# Fitting a nanobody to a FdxN element excision controlling factor protein

This site on the cyanobacterial FdxN element excision controlling factor protein poses a mixed chemical problem. Aromatic and aliphatic side chains lie among acidic groups and exposed loop backbone, so a binder must cover greasy surfaces without stranding polar atoms. All structures and binding outcomes here are computed predictions, not experimental measurements.

Target sequence: MDKVTHYRQVIKEIIHQHSRYSPSQKDCDTLGIIDEASDNYLLVDVGWYDSKRTHFVILHLRIVEQKIYVEWDGLESGVTRILLDKGVPKDDIILGFIRPEKRDLIDFSLI

Starting nanobody: EVQLVESGGGVVQPGGSLRLSCAASGFIVLVRFMSWVRQAPGKGPEWVSSIIQGSDDTLYADSVKGRFTISRDNSKNTLYLQMNSLRPEDTALYYCARDAYRPYFLRFSVSSQGTLVTVSS

Backbone model:
């Protein structure tokens, strides 16, 4: 299994584990969106919180040039920690939500 | 190993100001969504403000907009809440938390113990 095929499997596992459909009026759905053609992977909250409309991206991962870009990470535990625990090397994880010039300052042992 | 330690609470007259601090250890606040939450006596927790991972974008509850300012000092790994024009209804236990990015949903496993803010004449 090549590296990118493995990364797709890891990412889809994460999306599945954090997706949740709820028909309750008080809850949102957390939709897992998997587009392998473009290698874009999202969790999107859709629904209602009380009287307020909820519609926003919780997680956005994509694969670019054999690396995983974390474009948005709304998980409390942090998706970067999850990726590391699933065996993705830190050099293949790019924090897309951090300006490029500051990325080398992030200590992955403290993620 | 993961800790949030807040400080800066106290007693203040209406119209006064306080600045709360929340120092983090064991993780980097810049790469996380961080929130201030308050709990008034006899009430449930109320979300106050959040700061967005990787940027200076901020969110506020309607009840505090224009009066409170959340900020982050990345060199000190510390979160702040500047509270101006304080009102008696702002009296509460204030604490900071590492949050999931779901505004209005209070889901966190890491929070500080809380610091009491009392606004009274």
């Amino acid at each position: 299994m090549d590296k990118v095929t493995h990364y797709r499997q890891v990412i889809k596992e994460i999306i599945h584990q954090h997706s949740r459909y709820s028909p309750s009026q008080k809850d949102c759905d957390t939709l897992g969106i998997i587009d392998e053609a473009s290698d874009n992977y999202l969790l999107v909250d859709v629904g209602w919180y009380d009287s307020k409309r909820t519609h926003f991206v919780i997680l956005h991962l994509r694969i670019v040039e054999q690396k995983i870009y974390v474009e948005w990470d709304g998980l409390e535990s942090g998706v970067t920690r999850i990726l590391l625990d699933k065996g993705v090397p830190k050099d293949d994880i790019i924090l897309g939500f951090i300006r490029p010039e500051k990325r080398d300052l992030i200590d992955f042992s403290l993620i | 190993e993961v800790q949030l330690v807040e400080s800066g609470g106290g007693v203040v007259q209406p119209g006064g100001s306080l600045r709360l601090s929340c120092a983090a250890s064991g993780f980097i606040v810049l790469v996380r969504f961080m929130s201030w939450v308050r709990q008034a006596p006899g009430k449930g927790p109320e979300w106050v403000s959040s700061i967005i991972q990787g940027s200076d974008d901020t969110l506020y509850a309607d009840s505090v907009k224009g009066r409170f300012t959340i900020s982050r000092d990345n060199s000190k790994n510390t979160l702040y809440l500047q509270m101006n024009s304080l009102r008696p209804e702002d009296t509460a236990l204030y604490y900071c938390a590492r949050d999931a990015y779901r505004p209005y949903f209070l889901r966190f496993s890491v929070s500080s113990q809380g610091t009491l803010v009392t606004v009274s004449s």

Numbering runs sequentially along each chain, not by an antibody scheme. Substitutions are always in the binder, and each mutant is built from and compared with the baseline, the best design so far.

## 1. I28L, F33N, Y104H

Problem: I28 touches target D107 and L110, F33 covers target W72 and G74, and Y104 meets target Y49 and K52. What do these substitutions do?

Solution: Computed binding goes up, and all three enter the baseline. L28 keeps a backbone hydrogen bond to target L110, H104 keeps both neighbours, and N33 only grazes target W72 and D73. Phenylalanine seems dispensable at 33, though no substitution earns individual credit.

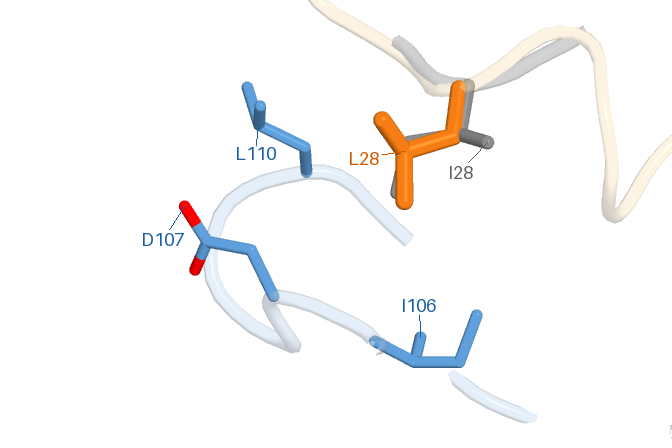
I28L beside target I106, D107 and L110, with the old side chain gray, the new orange and target residues blue. Throughout, dashed lines are the polar contacts of just the one model drawn; the text counts only contacts that most of the models share.

## 2. A100L, Y101L

Problem: A100 brushes target G74 and E76, while Y101 rests on target W72. How do two leucines fare?

Solution: The mutant outperforms in silico and becomes the baseline. L100 lies against target E76, L101 lacks a steady partner, and binder R102 and H104 gain hydrogen bonds to the target backbone. The loop may settle better as a whole.

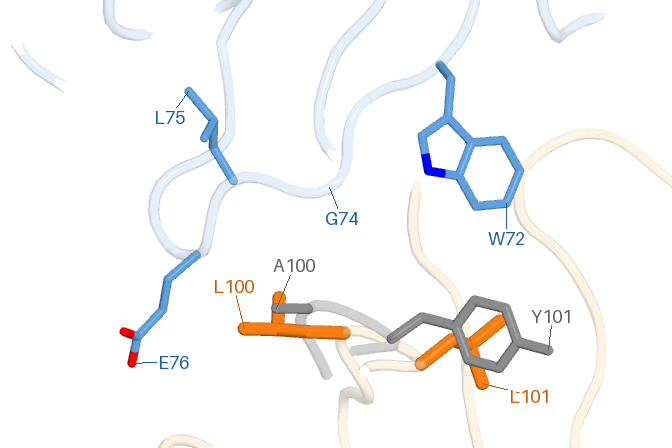
A100L and Y101L with target W72, G74, L75 and E76.

## 3. R32L, P103L

Problem: R32 hydrogen-bonds to the backbone of target E76 and S77, and P103 sits on target F56. What follows when both become leucine?

Solution: Computed binding goes down sharply. L32 cannot make those bonds, L103 shifts to target T54, and binder L28 loses its backbone bond. Either substitution could be responsible.

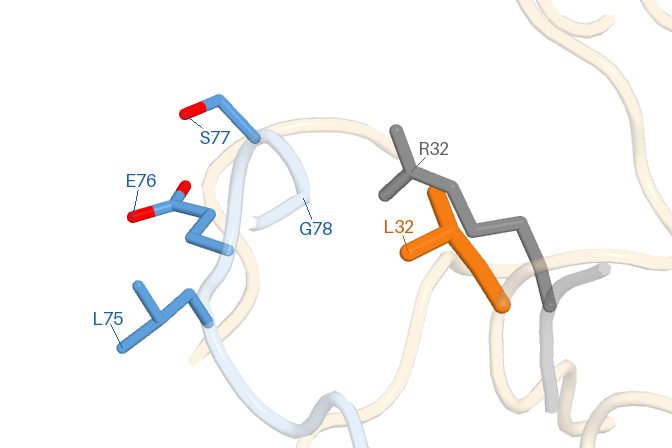
R32L beside target L75 through G78.

## 4. V31D, L100I, R102Y

Problem: V31 touches target F97 and I111, L100 meets target E76, and R102 forms a salt bridge with target D45. What is the combined effect?

Solution: The mutant is far less likely to bind, by the model, which cannot place it reliably. Putting a charge in a hydrophobic patch and removing a salt bridge are plausible causes.

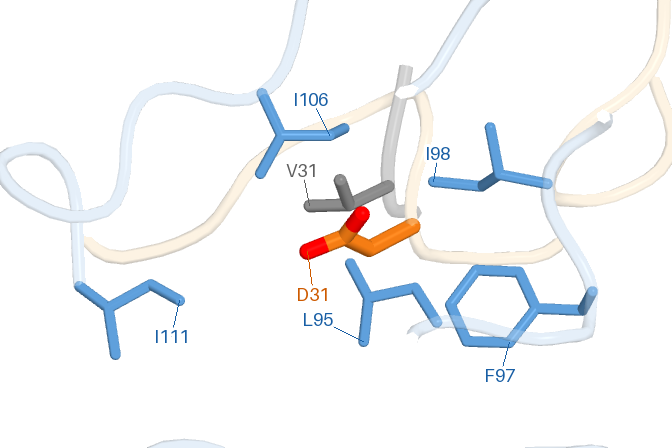
V31D among target L95, F97, I98, I106 and I111.

## 5. R102L

Problem: Besides pairing with target D45, R102 lies along target F56 and I58 and bonds to the target G74 backbone. How does leucine compare?

Solution: It is predicted to diminish binding. L102 retains only the F56 contact, suggesting that arginine's charge and reach matter.

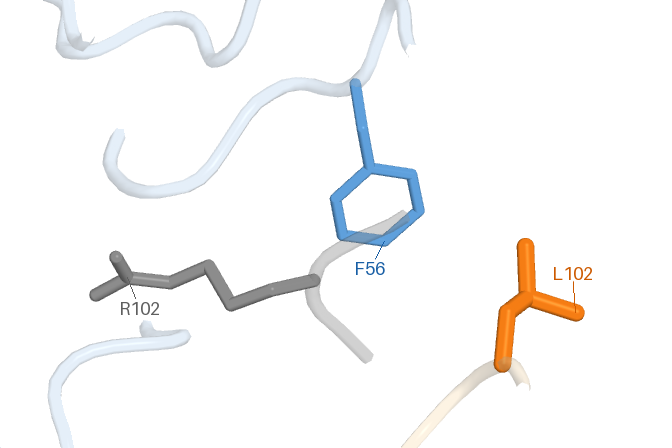
R102L near target F56, with the old binder overlaid on the new pose.

## 6. L30I, R32K

Problem: L30 touches target I98, and R32 bonds to the backbone of target E76 and S77. What do two conservative substitutions bring?

Solution: This pair underperforms in silico. I30 moves to target I106, K32 keeps only the E76 bond, and binder L28 loses its backbone bond. The loop may have shifted.

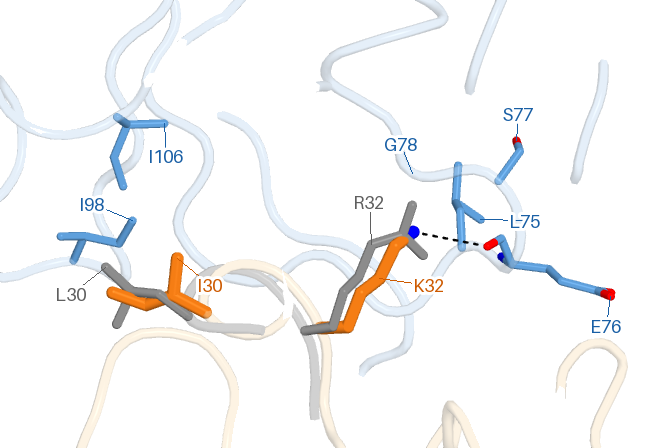
R32K and L30I with target E76, S77, I98 and I106.

## 7. H104Q

Problem: H104 leans on target K52 and bonds to the target R53 backbone. What happens with glutamine?

Solution: Computed binding goes down. Q104 meets target Y49 instead, while binder R102 and P103 lose contacts. The ring may help position its neighbours.

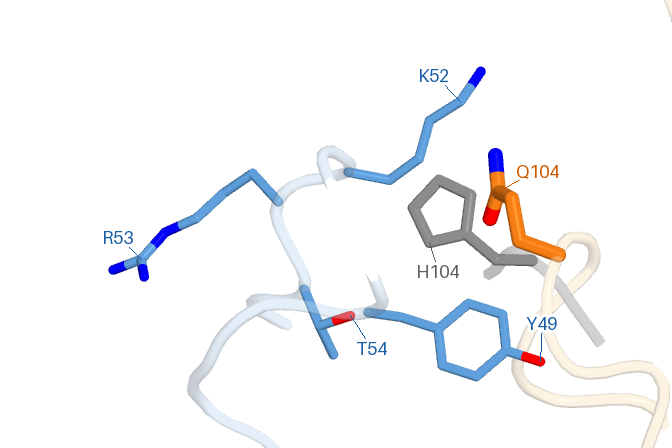
H104Q with target Y49, K52, R53 and T54.

## 8. R32Q

Problem: R32 donates hydrogen bonds to the backbone of target E76 and S77. How does a shorter, neutral side chain fare?

Solution: Predicted binding is about unchanged, and the baseline keeps arginine. Q32 has no stable contact, so those bonds apparently add little, perhaps because water serves equally well.

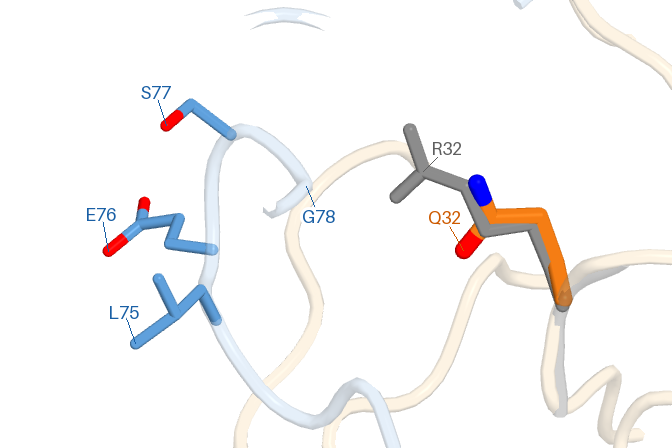
R32Q beside target L75 through G78.

## 9. S109K

Problem: S109 touches and hydrogen-bonds to target E76. What does lysine do beside this acid?

Solution: The mutant is less likely to bind, by the model. K109 finds no lasting partner, and binder R102 slips off target F56 and I58. Serine probably fits a spacing that lysine overshoots.

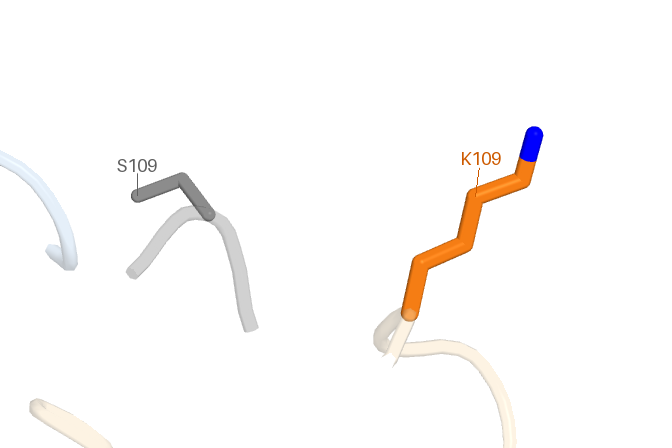
S109K, with the old binder overlaid on the new pose and no target residue close enough to draw.

## 10. L100T

Problem: L100 rests against target E76. How does threonine compare?

Solution: It is predicted to boost binding and joins the baseline. T100 still touches E76, binder V31 gains target I106, and binder H104 gains target Y49, although two hydrogen bonds to the target backbone disappear. A smaller, polar side chain may suit the acidic neighbour.

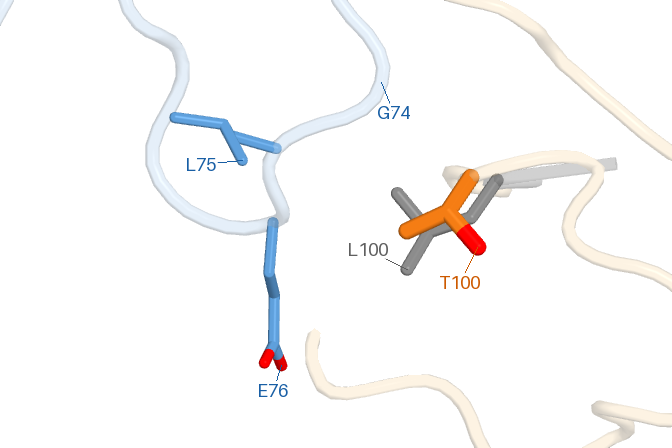
L100T with target G74, L75 and E76.

## 11. G26V, Q53I

Problem: G26 grazes target L110, while Q53 touches target W72, D73 and F97 and bonds to D73's backbone. What do hydrophobic replacements do?

Solution: Computed binding falls steeply. V26 remains peripheral, and I53 keeps the packing without the bond. An unsatisfied backbone group may be the cost, though losing glycine's flexibility could contribute.

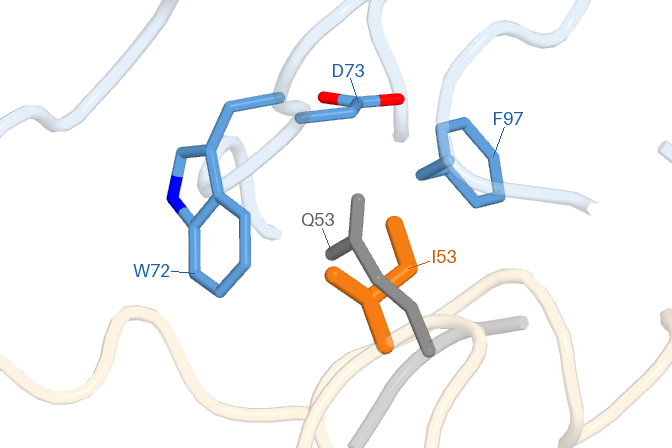
Q53I with target W72, D73 and F97.

## 12. T100L, L101Y, H104E

Problem: T100 meets target E76, L101 now covers target F56 and W72, and H104 touches target Y49 and K52. How do two reversions and a glutamate fare?

Solution: The mutant underperforms badly in silico. All three positions lose most or all contact, and E104 forms no salt bridge with target K52. The loop seems to loosen, with no single cause isolated.

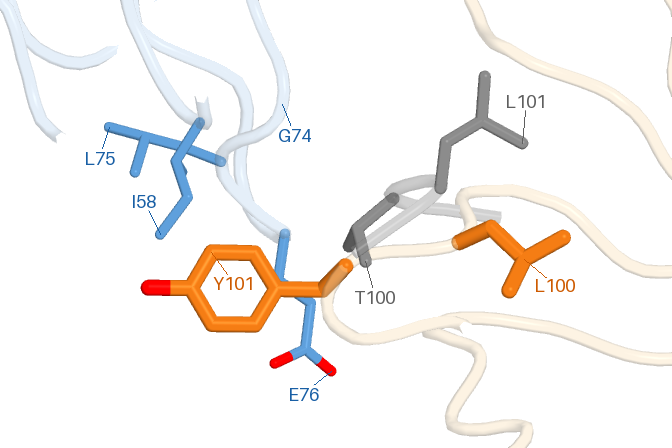
L101Y and T100L near target I58, G74 and E76, with the old binder overlaid on the new pose.

## 13. L30W, R32K, R98S

Problem: L30 touches target I98, R32 bonds to the backbone of target E76, S77 and I111, and R98 skims target E76. Which way does the prediction move?

Solution: Computed binding drops a long way. W30 reaches more target residues, but K32 loses those bonds, S98 has no steady contact, and binder L28 loses its backbone bond. Tryptophan's bulk may displace the loop, among other possibilities.

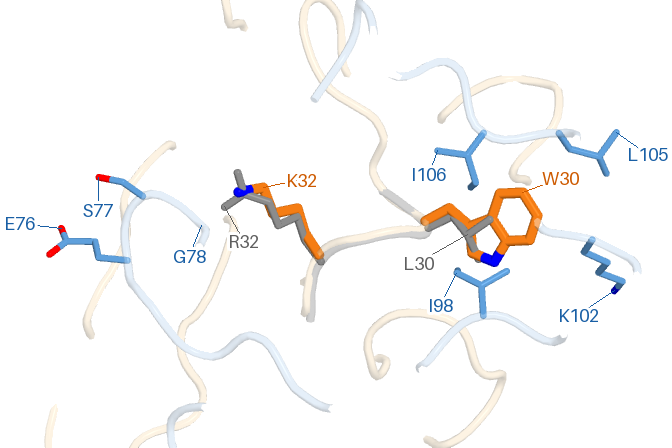
L30W and R32K with target E76, S77, I98, K102, L105 and I106.

## 14. R102K, P103A

Problem: R102 pairs with target D45, and both R102 and P103 lie on target F56. What do lysine and alanine do?

Solution: They are predicted to diminish binding greatly. Neither holds a contact, and binder H104 leaves target Y49 and K52. Arginine's shape, proline's rigidity or both probably matter.

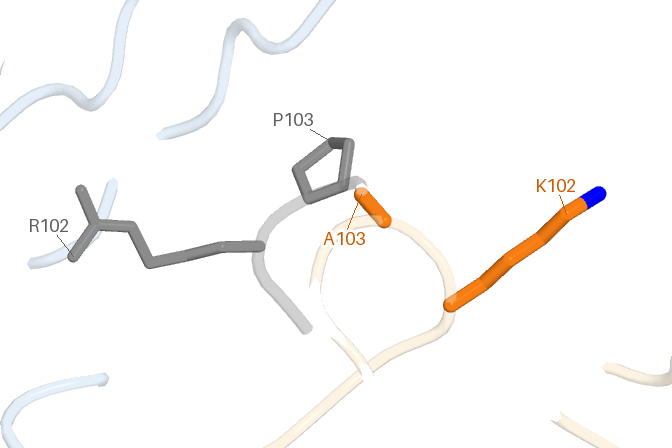
R102K and P103A, with the old binder overlaid on the new pose and no target residue within drawing range.

## 15. F27S, T100S

Problem: F27 only brushes target L110, and T100 meets target E76. What comes of two serines?

Solution: By the model, binding is much less likely. S100 still touches E76 and S27 makes only glancing contacts, but binder L28 loses its hold on target I106 and L110. F27 may support its loop from within.

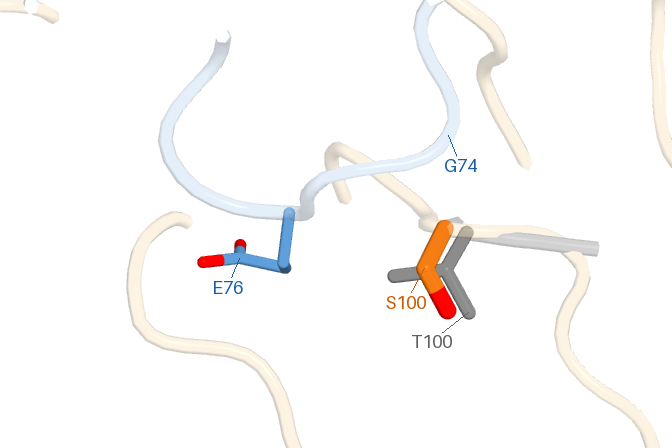
T100S with target G74 and E76.

## 16. Q53P

Problem: Q53 lies against target W72, D73 and F97, bonding to D73's backbone. What does proline do?

Solution: Computed binding goes down heavily. P53 keeps only F97, and binder N33 leaves target W72. Both the missing bond and proline's constrained backbone may contribute.

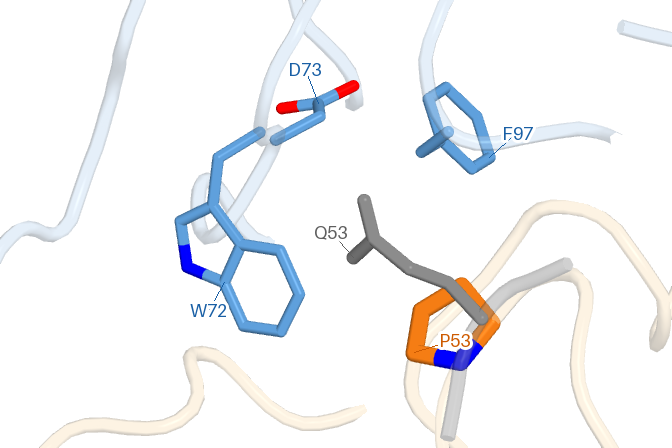
Q53P with target W72, D73 and F97.

## 17. L30F, V31W, P103D

Problem: L30 touches target I98, V31 nestles among target F97, I106 and I111, and P103 covers target F56. How do two aromatics and an acid fare?

Solution: The mutant underperforms by a wide margin in silico. F30 keeps I98, W31 trades F97 for target L95 and F108, D103 has no steady partner, and binder L28 loses its backbone bond. Crowding or misplaced charge could explain this.

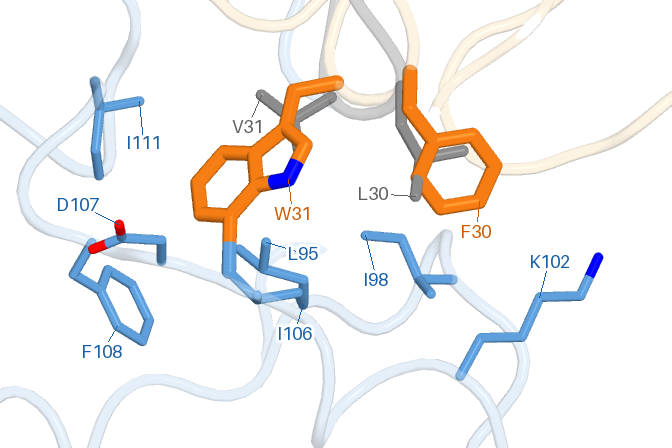
V31W and L30F with target L95, I98, I106, F108 and I111.

## 18. L28F, R102S

Problem: L28 touches target I106 and bonds to the target L110 backbone, while R102 engages target D45, F56 and I58. What follows from enlarging one and shrinking the other?

Solution: Predicted binding is greatly diminished. F28 still packs but loses the backbone bond, while S102 swaps the salt bridge for a hydrogen bond and leaves I58. Two anchors probably weaken together.

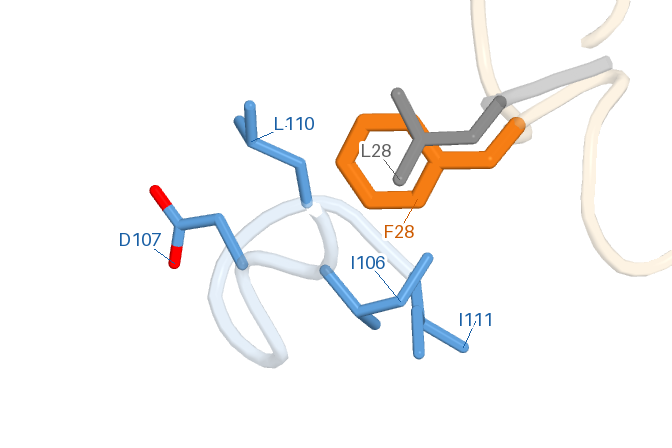
L28F with target I106, D107, L110 and I111.

## The resulting design

Mutant 10 is the overall best. It carries I28L, F33N, A100T, Y101L and Y104H, and it far outperforms the starting nanobody in silico.

Final sequence: EVQLVESGGGVVQPGGSLRLSCAASGFLVLVRNMSWVRQAPGKGPEWVSSIIQGSDDTLYADSVKGRFTISRDNSKNTLYLQMNSLRPEDTALYYCARDTLRPHFLRFSVSSQGTLVTVSS

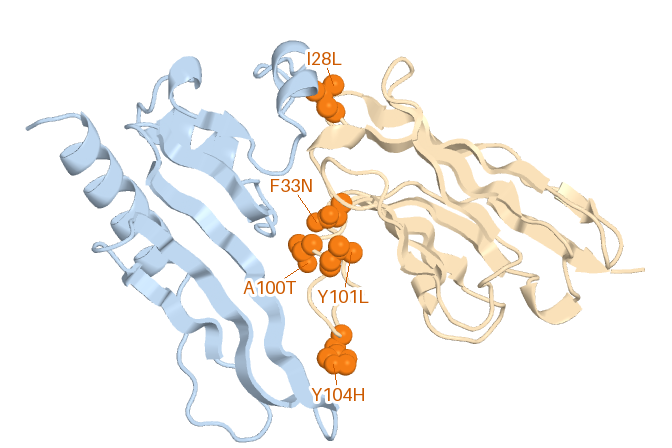
The final complex, with the target pale blue, the binder pale orange and side chains differing from the start as orange spheres.

## What this target wants

The predictions favor arginine at binder position 102, pairing with target D45 while lying across target F56 and I58, and glutamine at 53, bonding to the target D73 backbone. Small hydroxyl residues, T100 and S109, suit target E76. Binder L101 and P103 cover target F56, and H104 meets target Y49 and K52.

Moderately sized aliphatic residues at binder positions 28, 30 and 31 fit the patch formed by target F97, I98, I106, L110 and I111. Every mutant that loses the backbone bond between position 28 and target L110 underperforms in silico. Binder R32, despite its hydrogen bonds, tolerates glutamine.

The predictions disfavor leucine at 102, proline at 53, glutamine at 104 and lysine at 109. Bulky aromatics at 28, 30 and 31, and acids at 31, 103 and 104, also look unfavorable, though that evidence comes only from combined substitutions.